Client: The target is the molecular chaperone DjlA from Flavobacteriales.

Target sequence: MNKWIFAIFGYIIFRTPGAILGFLLGSLIQKGSSITINKITQQDFELNLLALASLVIKADGRVSQKELDFVRNYFISAYGQQRANQTFRIFNNHLKKTTISTQKIGQLFNRYLSNESRLQVLHFLFGIANADGTISSKELDRLKEFSYLLNLSNLDYESIKAMFVEQLDNAYKILEVQKNDPIDVIKRSYRDMAKKHHPDKVQHLGEAYVKASQEKFQKIQKAYEKIKTERGF

Starting minibinder: SDDEEEEALERELEALKYARELTAQIHASWLKDASDGEREEILAEARRMKANYPRRIAAVRARIAEVRARKRRQ

Predicted structure:
């Protein structure tokens, strides 16, 4: 019975009145500054990522156990159970005292994360929303808002979305190409997308993000093979 | 703690091995459809990327050894 994680997230997400994230973000930046003055610490990244995750989970006013389990399992896989539980405790304590400022989180991530790392953050957030197999319209609106705050291009947003939400010409959206593009453009985009999402671009974020790169590559490869079949090459 | 640091480094080592395997899988997929001209370019890129993993893995292994040595002194 995973009551530890469920109780902590459920208590904080549903029962925390009026906490302000502004002090949390400021405290995290100051805490991480002495040796890594131009970097965020791993804990700062984890705490701010949990803040965005909580906002996705709460987007439609209902909290799914599958979404909570997705976050828990991701952090345990990435950092081990002791580290993940410590991070959850720290997050829950800060959330009691502050509310979340997405603008400050976006500014922090834009300053210290590469474009590829911010793409991986968006992919993770989509994974949370899709944990039960469907993404609500309110969750999708929140994810779009977060893509903007992370300074991701609309092409990259639509490519990540297409990995989770079936759409017309879905494979072409994943590869960031048009349906009428020449075959050699499609082949080049396949290679470029695999490089963009390559595990080496996000290795510094932790093991879970490296494993998530295989999921993205499988989607990219499947999209390429689908186009290959459709076009006859 | 030294125990937590060692565990984190072990996970980093496994992530590097995983990234190496995935990189090889990606390059194999590219070569499947490559023309002769594309093939040579892809192989050159693969050599550059693959040459990096032995040094990165050795570096993480060396850090693990340092942590283990530090633990033995305590």
């Amino acid at each position: 019975m995973n009551k530890w994680i469920f109780a902590i997230f459920g208590y904080i997400i549903f029962r925390t009145p009026g906490a302000i994230l502004g002090f949390l973000l400021g405290s995290l930046i100051q805490k991480g500054s002495s040796i890594t003055i131009n970097k965020i610490t791993q804990q700062d990244f984890e705490l701010n990522l949990l803040a965005l995750a909580s906002l996705v989970i709460k987007a439609d006013g209902r909290v799914s156990q599958k979404e909570l389990d997705f976050v828990r399992n991701y952090f345990i896989s990435a950092y081990g159970q002791q580290r993940a539980n410590q991070t959850f405790r720290i997050f829950n304590n800060h959330l009691k005292k502050t509310t979340i400022s997405t603008q400050k989180i976006g500014q922090l991530f834009n300053r210290y994360l590469s474009n590829e790392s911010r793409l991986q953050v968006l992919h993770f957030l989509f994974g949370i929303a899709n944990a039960d197999g469907t993404i609500s319209s309110k969750e999708l609106d929140r994810l779009k808002e977060f893509s903007y705050l992370l300074n991701l291009s609309n092409l990259d947003y639509e490519s990540i979305k297409a990995m989770f939400v079936e759409q017309l010409d879905n494979a072409y959206k994943i590869l960031e190409v048009q349906k009428n593009d020449p075959i050699d453009v499609i082949k080049r985009s396949y290679r470029d997308m695999a490089k963009k999402h390559h595990p080496d671009k996000v290795q510094h974020l932790g093991e879970a993000y490296v494993k998530a790169s295989q999921e993205k590559f499988q989607k990219i490869q499947k999209a390429y093979e689908k186009i290959k079949t459709e076009r006859g090459f | 703690s030294d125990d937590e640091e060692e565990e984190a480094l072990e996970r980093e080592l496994e992530a590097l091995k995983y990234a190496r395997e995935l990189t090889a899988q990606i390059h194999a997929s590219w070569l499947k459809d490559a023309s002769d001209g594309e093939r040579e370019e892809i192989l050159a890129e693969a050599r550059r990327m693959k040459a990096n993993y032995p040094r990165r893995i050795a570096a993480v292994r060396a850090r693990i050894a340092e942590v283990r040595a530090r633990k033995r002194r305590q």

Consultant: All the structures and binding outcomes here are computed by a model, and none is measured.

Client: What does the binder mutation Y53L do?

Consultant: Y53L is expected to hurt badly. Y53, on the binder's second helix, hydrogen-bonds to the target's D200. Leucine cannot make that bond, and the model finds no reliable placement for the mutant. The hydroxyl, the ring's reach or both probably matter. The starting sequence remains the working design.

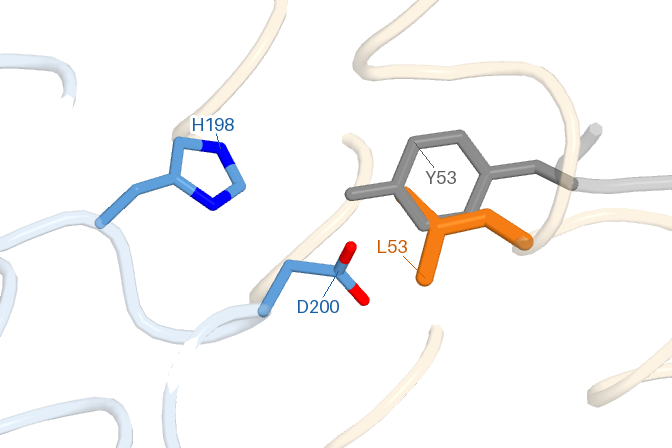
Y53L near target H198 and D200, with the old side chain gray, the new one orange and target residues blue. Only one of the repeated predictions is pictured each time, with dashes for its possible hydrogen bonds; the description keeps to bonds found in a majority of the models.

Client: What about Y18F, on the first helix?

Consultant: Y18F is a predicted gain. The tyrosine lies against the target's V210, K211 and Q214 and hydrogen-bonds to Q214. Phenylalanine keeps those neighbours and gives up the bond. Perhaps the hydroxyl costs more to pull out of water than its bond repays. This mutant becomes the working design.

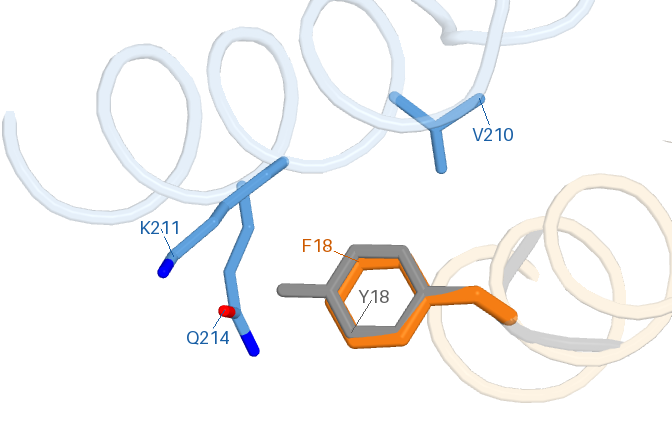
Y18F beside target V210, K211 and Q214.

Client: How does L22N fare?

Consultant: By the model, it is far less likely to bind. L22, on the first helix, nestles against the target's P199, S213 and Q214, whereas the asparagine mutant has no dependable bound structure. A polar amide is probably a poor substitute for leucine's nonpolar surface here. L22 stays.

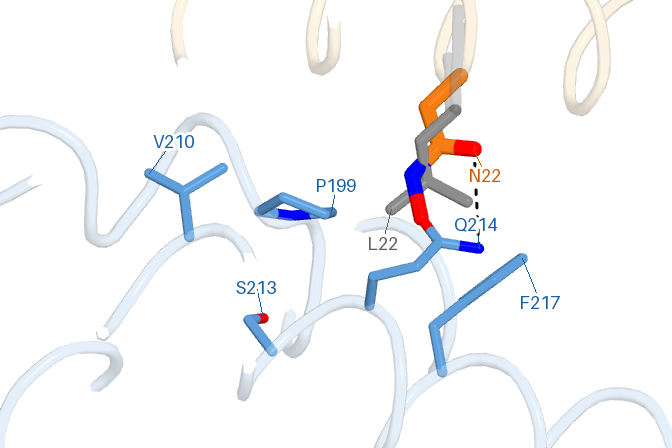
L22N among target P199, V210, S213, Q214 and F217.

Client: And E41M, on the second helix?

Consultant: E41M is predicted to be harmless, with no benefit either. The glutamate has no consistent contact with the target, and methionine only grazes the target's R191. Little seems to be given up or added, and the working design keeps E41.

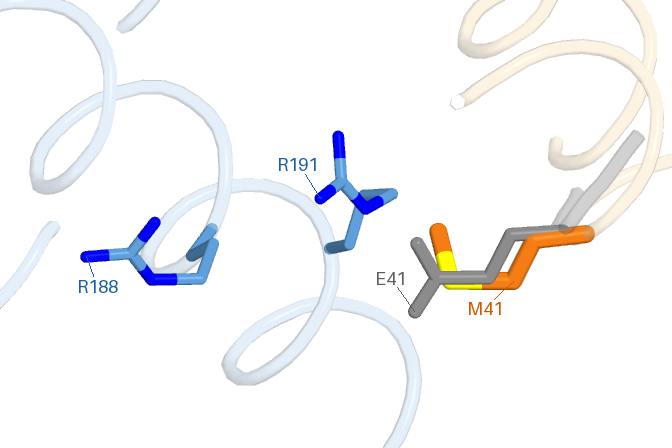
E41M near target R188 and R191.

Client: What happens with D33H?

Consultant: That is a large predicted loss. D33, toward the end of the first helix, forms a salt bridge with the target's K228, although it also sits near the target's negatively charged E225. With histidine, the model cannot place the binder confidently. I infer that the attraction to lysine is worth more than any relief from the nearby like charge. D33 is retained.

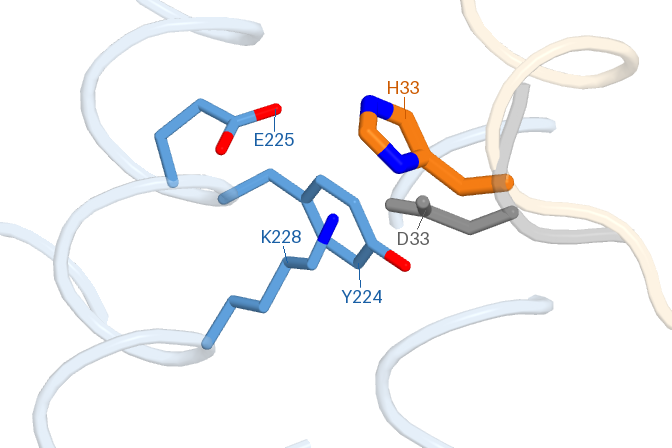
D33H laid onto the earlier design's pose, with target Y224, E225 and K228.

Client: Back at position 22, what does L22F do?

Consultant: L22F is predicted to be harmful. The ring keeps leucine's contacts with the target's P199 and Q214, loses S213, and reaches H198 and F217. Elsewhere, hydrogen bonds from binder E4 to target Q82 and from binder S29 to target Q221 disappear, so the extra bulk may shift the helix. Taken with L22N, this suggests a site sensitive to both size and polarity. Leucine stays.

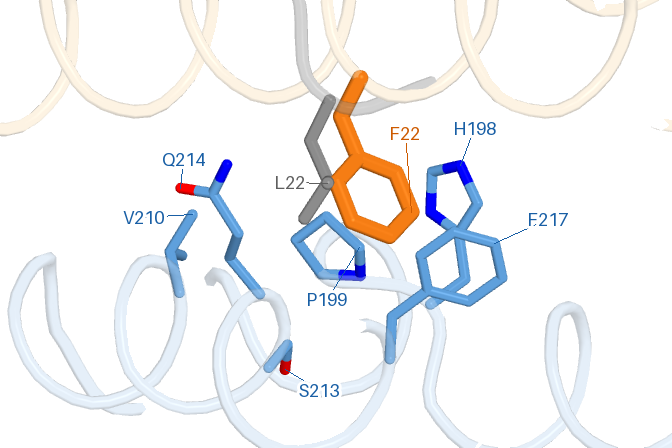
L22F among target H198, P199, V210, S213, Q214 and F217.

Client: What is the prediction for A19E?

Consultant: It makes binding much less likely, by the model. The small methyl group of A19, on the first helix, rests on the target's P199. The mutant has no trustworthy pose. Glutamate may crowd the proline or bring its charge too near the target's D200, and this mutant cannot separate those causes. The working design keeps alanine.

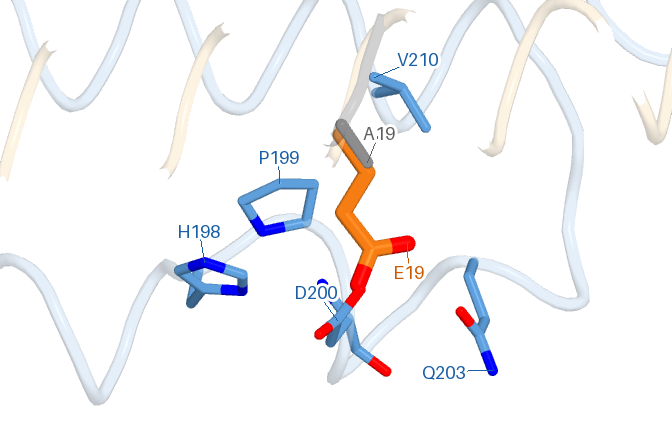
A19E laid onto the earlier design's pose, with target H198, P199, D200, Q203 and V210.

Client: How about E4D?

Consultant: E4D is expected to make little difference. E4, early in the first helix, hydrogen-bonds to the target's Q82, which the shorter aspartate hardly reaches. Meanwhile, binder R11 moves its hydrogen bond from the backbone of target Y79 to that of S77 and gains a salt bridge with target E207. Either this compensates or the Q82 bond matters little. The mutation is not carried forward.

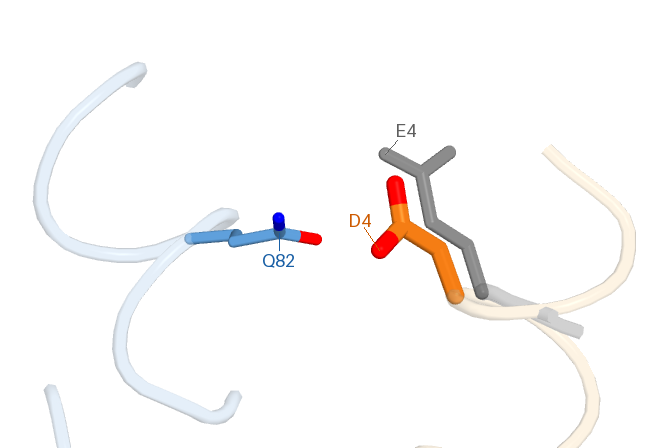
E4D beside target Q82.

Client: What does E41W give?

Consultant: Neither a predicted gain nor a loss. Tryptophan leans on the target's R191, where glutamate has no lasting contact. Aromatic rings often pair well with arginine, but with methionine also neutral, this position seems peripheral. E41 remains.

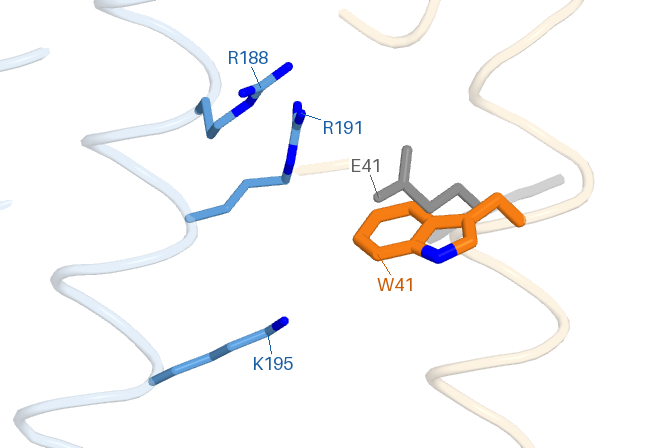
E41W near target R188, R191 and K195.

Client: And S29W?

Consultant: S29W is predicted to be very harmful. From the first helix, S29 hydrogen-bonds to the target's Y190 and Q221. Tryptophan replaces the hydroxyl with a large ring system, and the model no longer settles on a binding arrangement. Lost bonds and crowding are both plausible causes. Serine stays.

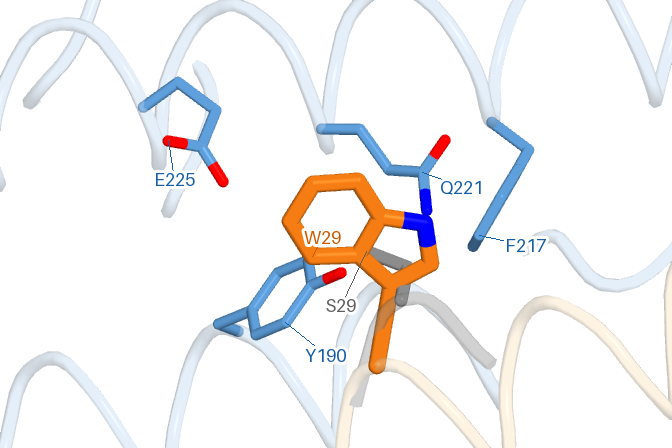
S29W among target Y190, F217, Q221 and E225.

Client: How does the L16N mutant compare?

Consultant: It is about as likely to bind as the working design, by the model. L16, on the first helix, only brushes the target's Q203, while asparagine hydrogen-bonds to it. Such a bond may simply replace ones that both amides would make with water. L16N is not adopted.

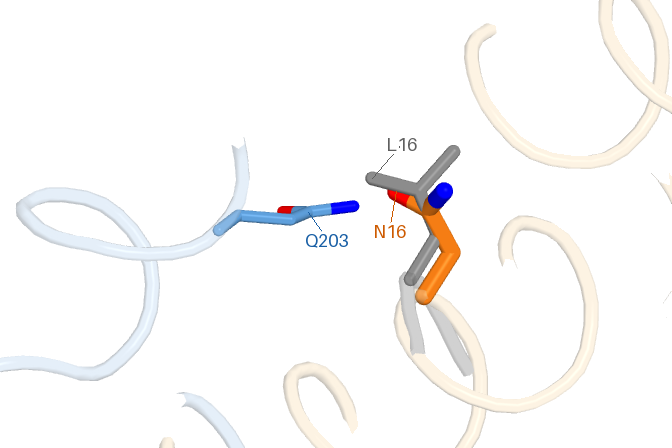
L16N beside target Q203.

Client: What about W30F?

Consultant: W30F is expected to help. W30, on the first helix, sits against the target's Y190, R191, A194 and K195, and phenylalanine touches the same residues, so the contacts alone do not explain the difference. The smaller ring may fit more easily among the nonpolar parts of those side chains. The working design now carries Y18F and W30F.

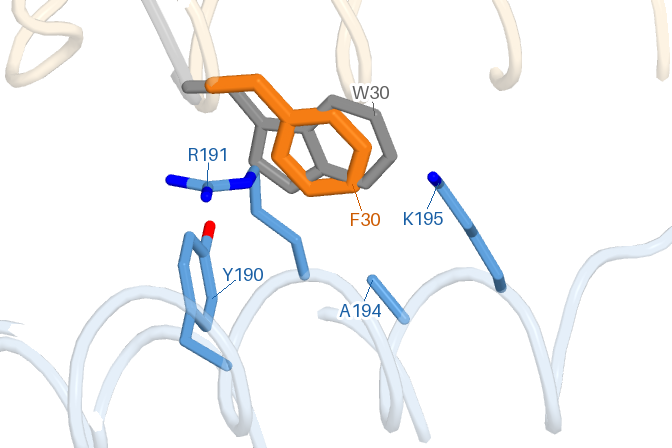
W30F against target Y190, R191, A194 and K195.

Client: What happens with F18G?

Consultant: F18G is predicted to be harmless. The ring's contacts with the target's V210, K211 and Q214 shrink to a faint touch on V210. Binder L22 gains contact with target F217, while some other contacts fade, including binder R56's hydrogen bond to target Q203. These shifts do not clearly explain the tolerance, but the ring appears dispensable, which fits the idea that Y18F helps by shedding the hydroxyl. With nothing gained, F18 stays.

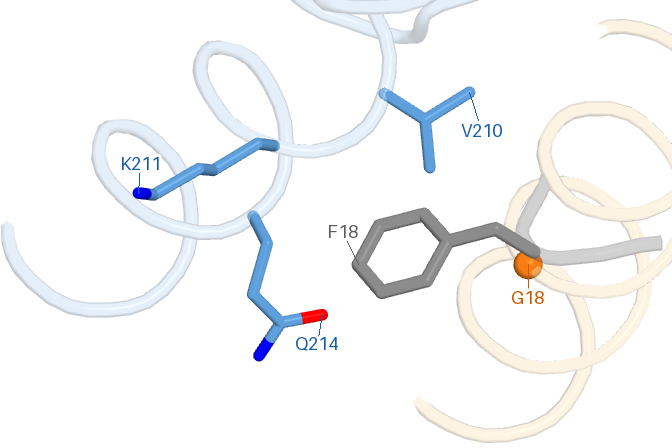
F18G beside target V210, K211 and Q214.

Client: How does A15I fare?

Consultant: A15I is a predicted loss. A15, on the first helix, meets the target's E207 and V210. Isoleucine keeps both and adds the target's G206, so no missing contact accounts for the result. Its branched side chain may be too bulky for such a close approach. Alanine is kept.

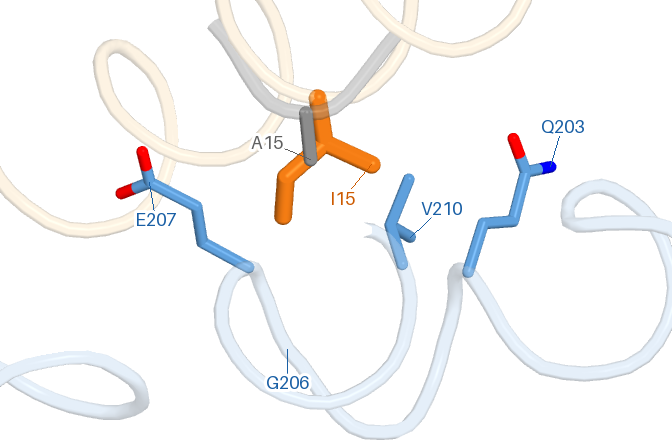
A15I near target Q203, G206, E207 and V210.

Client: And T23L?

Consultant: T23L is expected to hurt a great deal. T23, on the first helix, both touches and hydrogen-bonds to the target's H198. Leucine keeps the touch but cannot make the bond. Although binder L22 gains target F217, binder A15, F18 and M49 lose their respective contacts with target V210, K211 and H198. The small polar threonine probably helps seat the surrounding interface, and it stays.

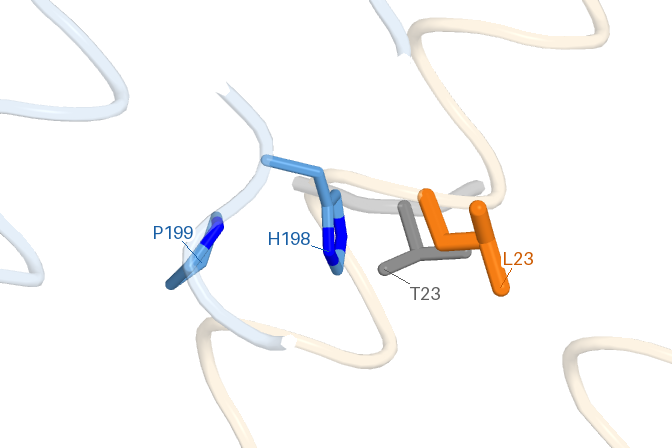
T23L beside target H198 and P199.

Client: Which design comes out best overall?

Consultant: The one carrying Y18F and W30F. By the model, it is far more likely to bind than the starting design, and its interface is predicted with confidence.

Final sequence: SDDEEEEALERELEALKFARELTAQIHASFLKDASDGEREEILAEARRMKANYPRRIAAVRARIAEVRARKRRQ

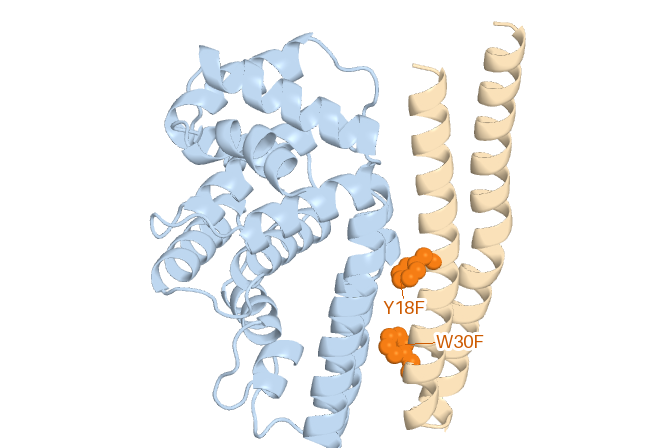
The final complex, with the target pale blue, the binder pale orange and the side chains changed by Y18F and W30F as orange spheres.

Client: So what does this target want from a binder?

Consultant: The predictions favor a closely fitting first helix. That means small alanines at binder positions 15 and 19, against target V210 and P199, leucine at 22, and phenylalanine over tryptophan at 30, against the target's Y190 to K195 patch. At binder position 18 they prefer phenylalanine to tyrosine, though glycine does about as well as phenylalanine.

They also favor keeping particular polar partners: binder T23 with target H198, binder S29 with target Y190 and Q221, binder D33 with target K228, and binder Y53 with target D200. Binder I26 on target F217, and salt bridges from binder E38, E45 and R56 to target R191, K195 and D200, also appear in the modelled interface, but no mutant tests them.

Binder positions 4, 16 and 41 tolerate the mutations tried, and added contacts there bring no predicted gain. The changes to avoid, by the model, are extra bulk at 15, 22 or 29, glutamate at 19, a polar amide at 22, and replacements that break the polar pairings at 23, 29, 33 or 53.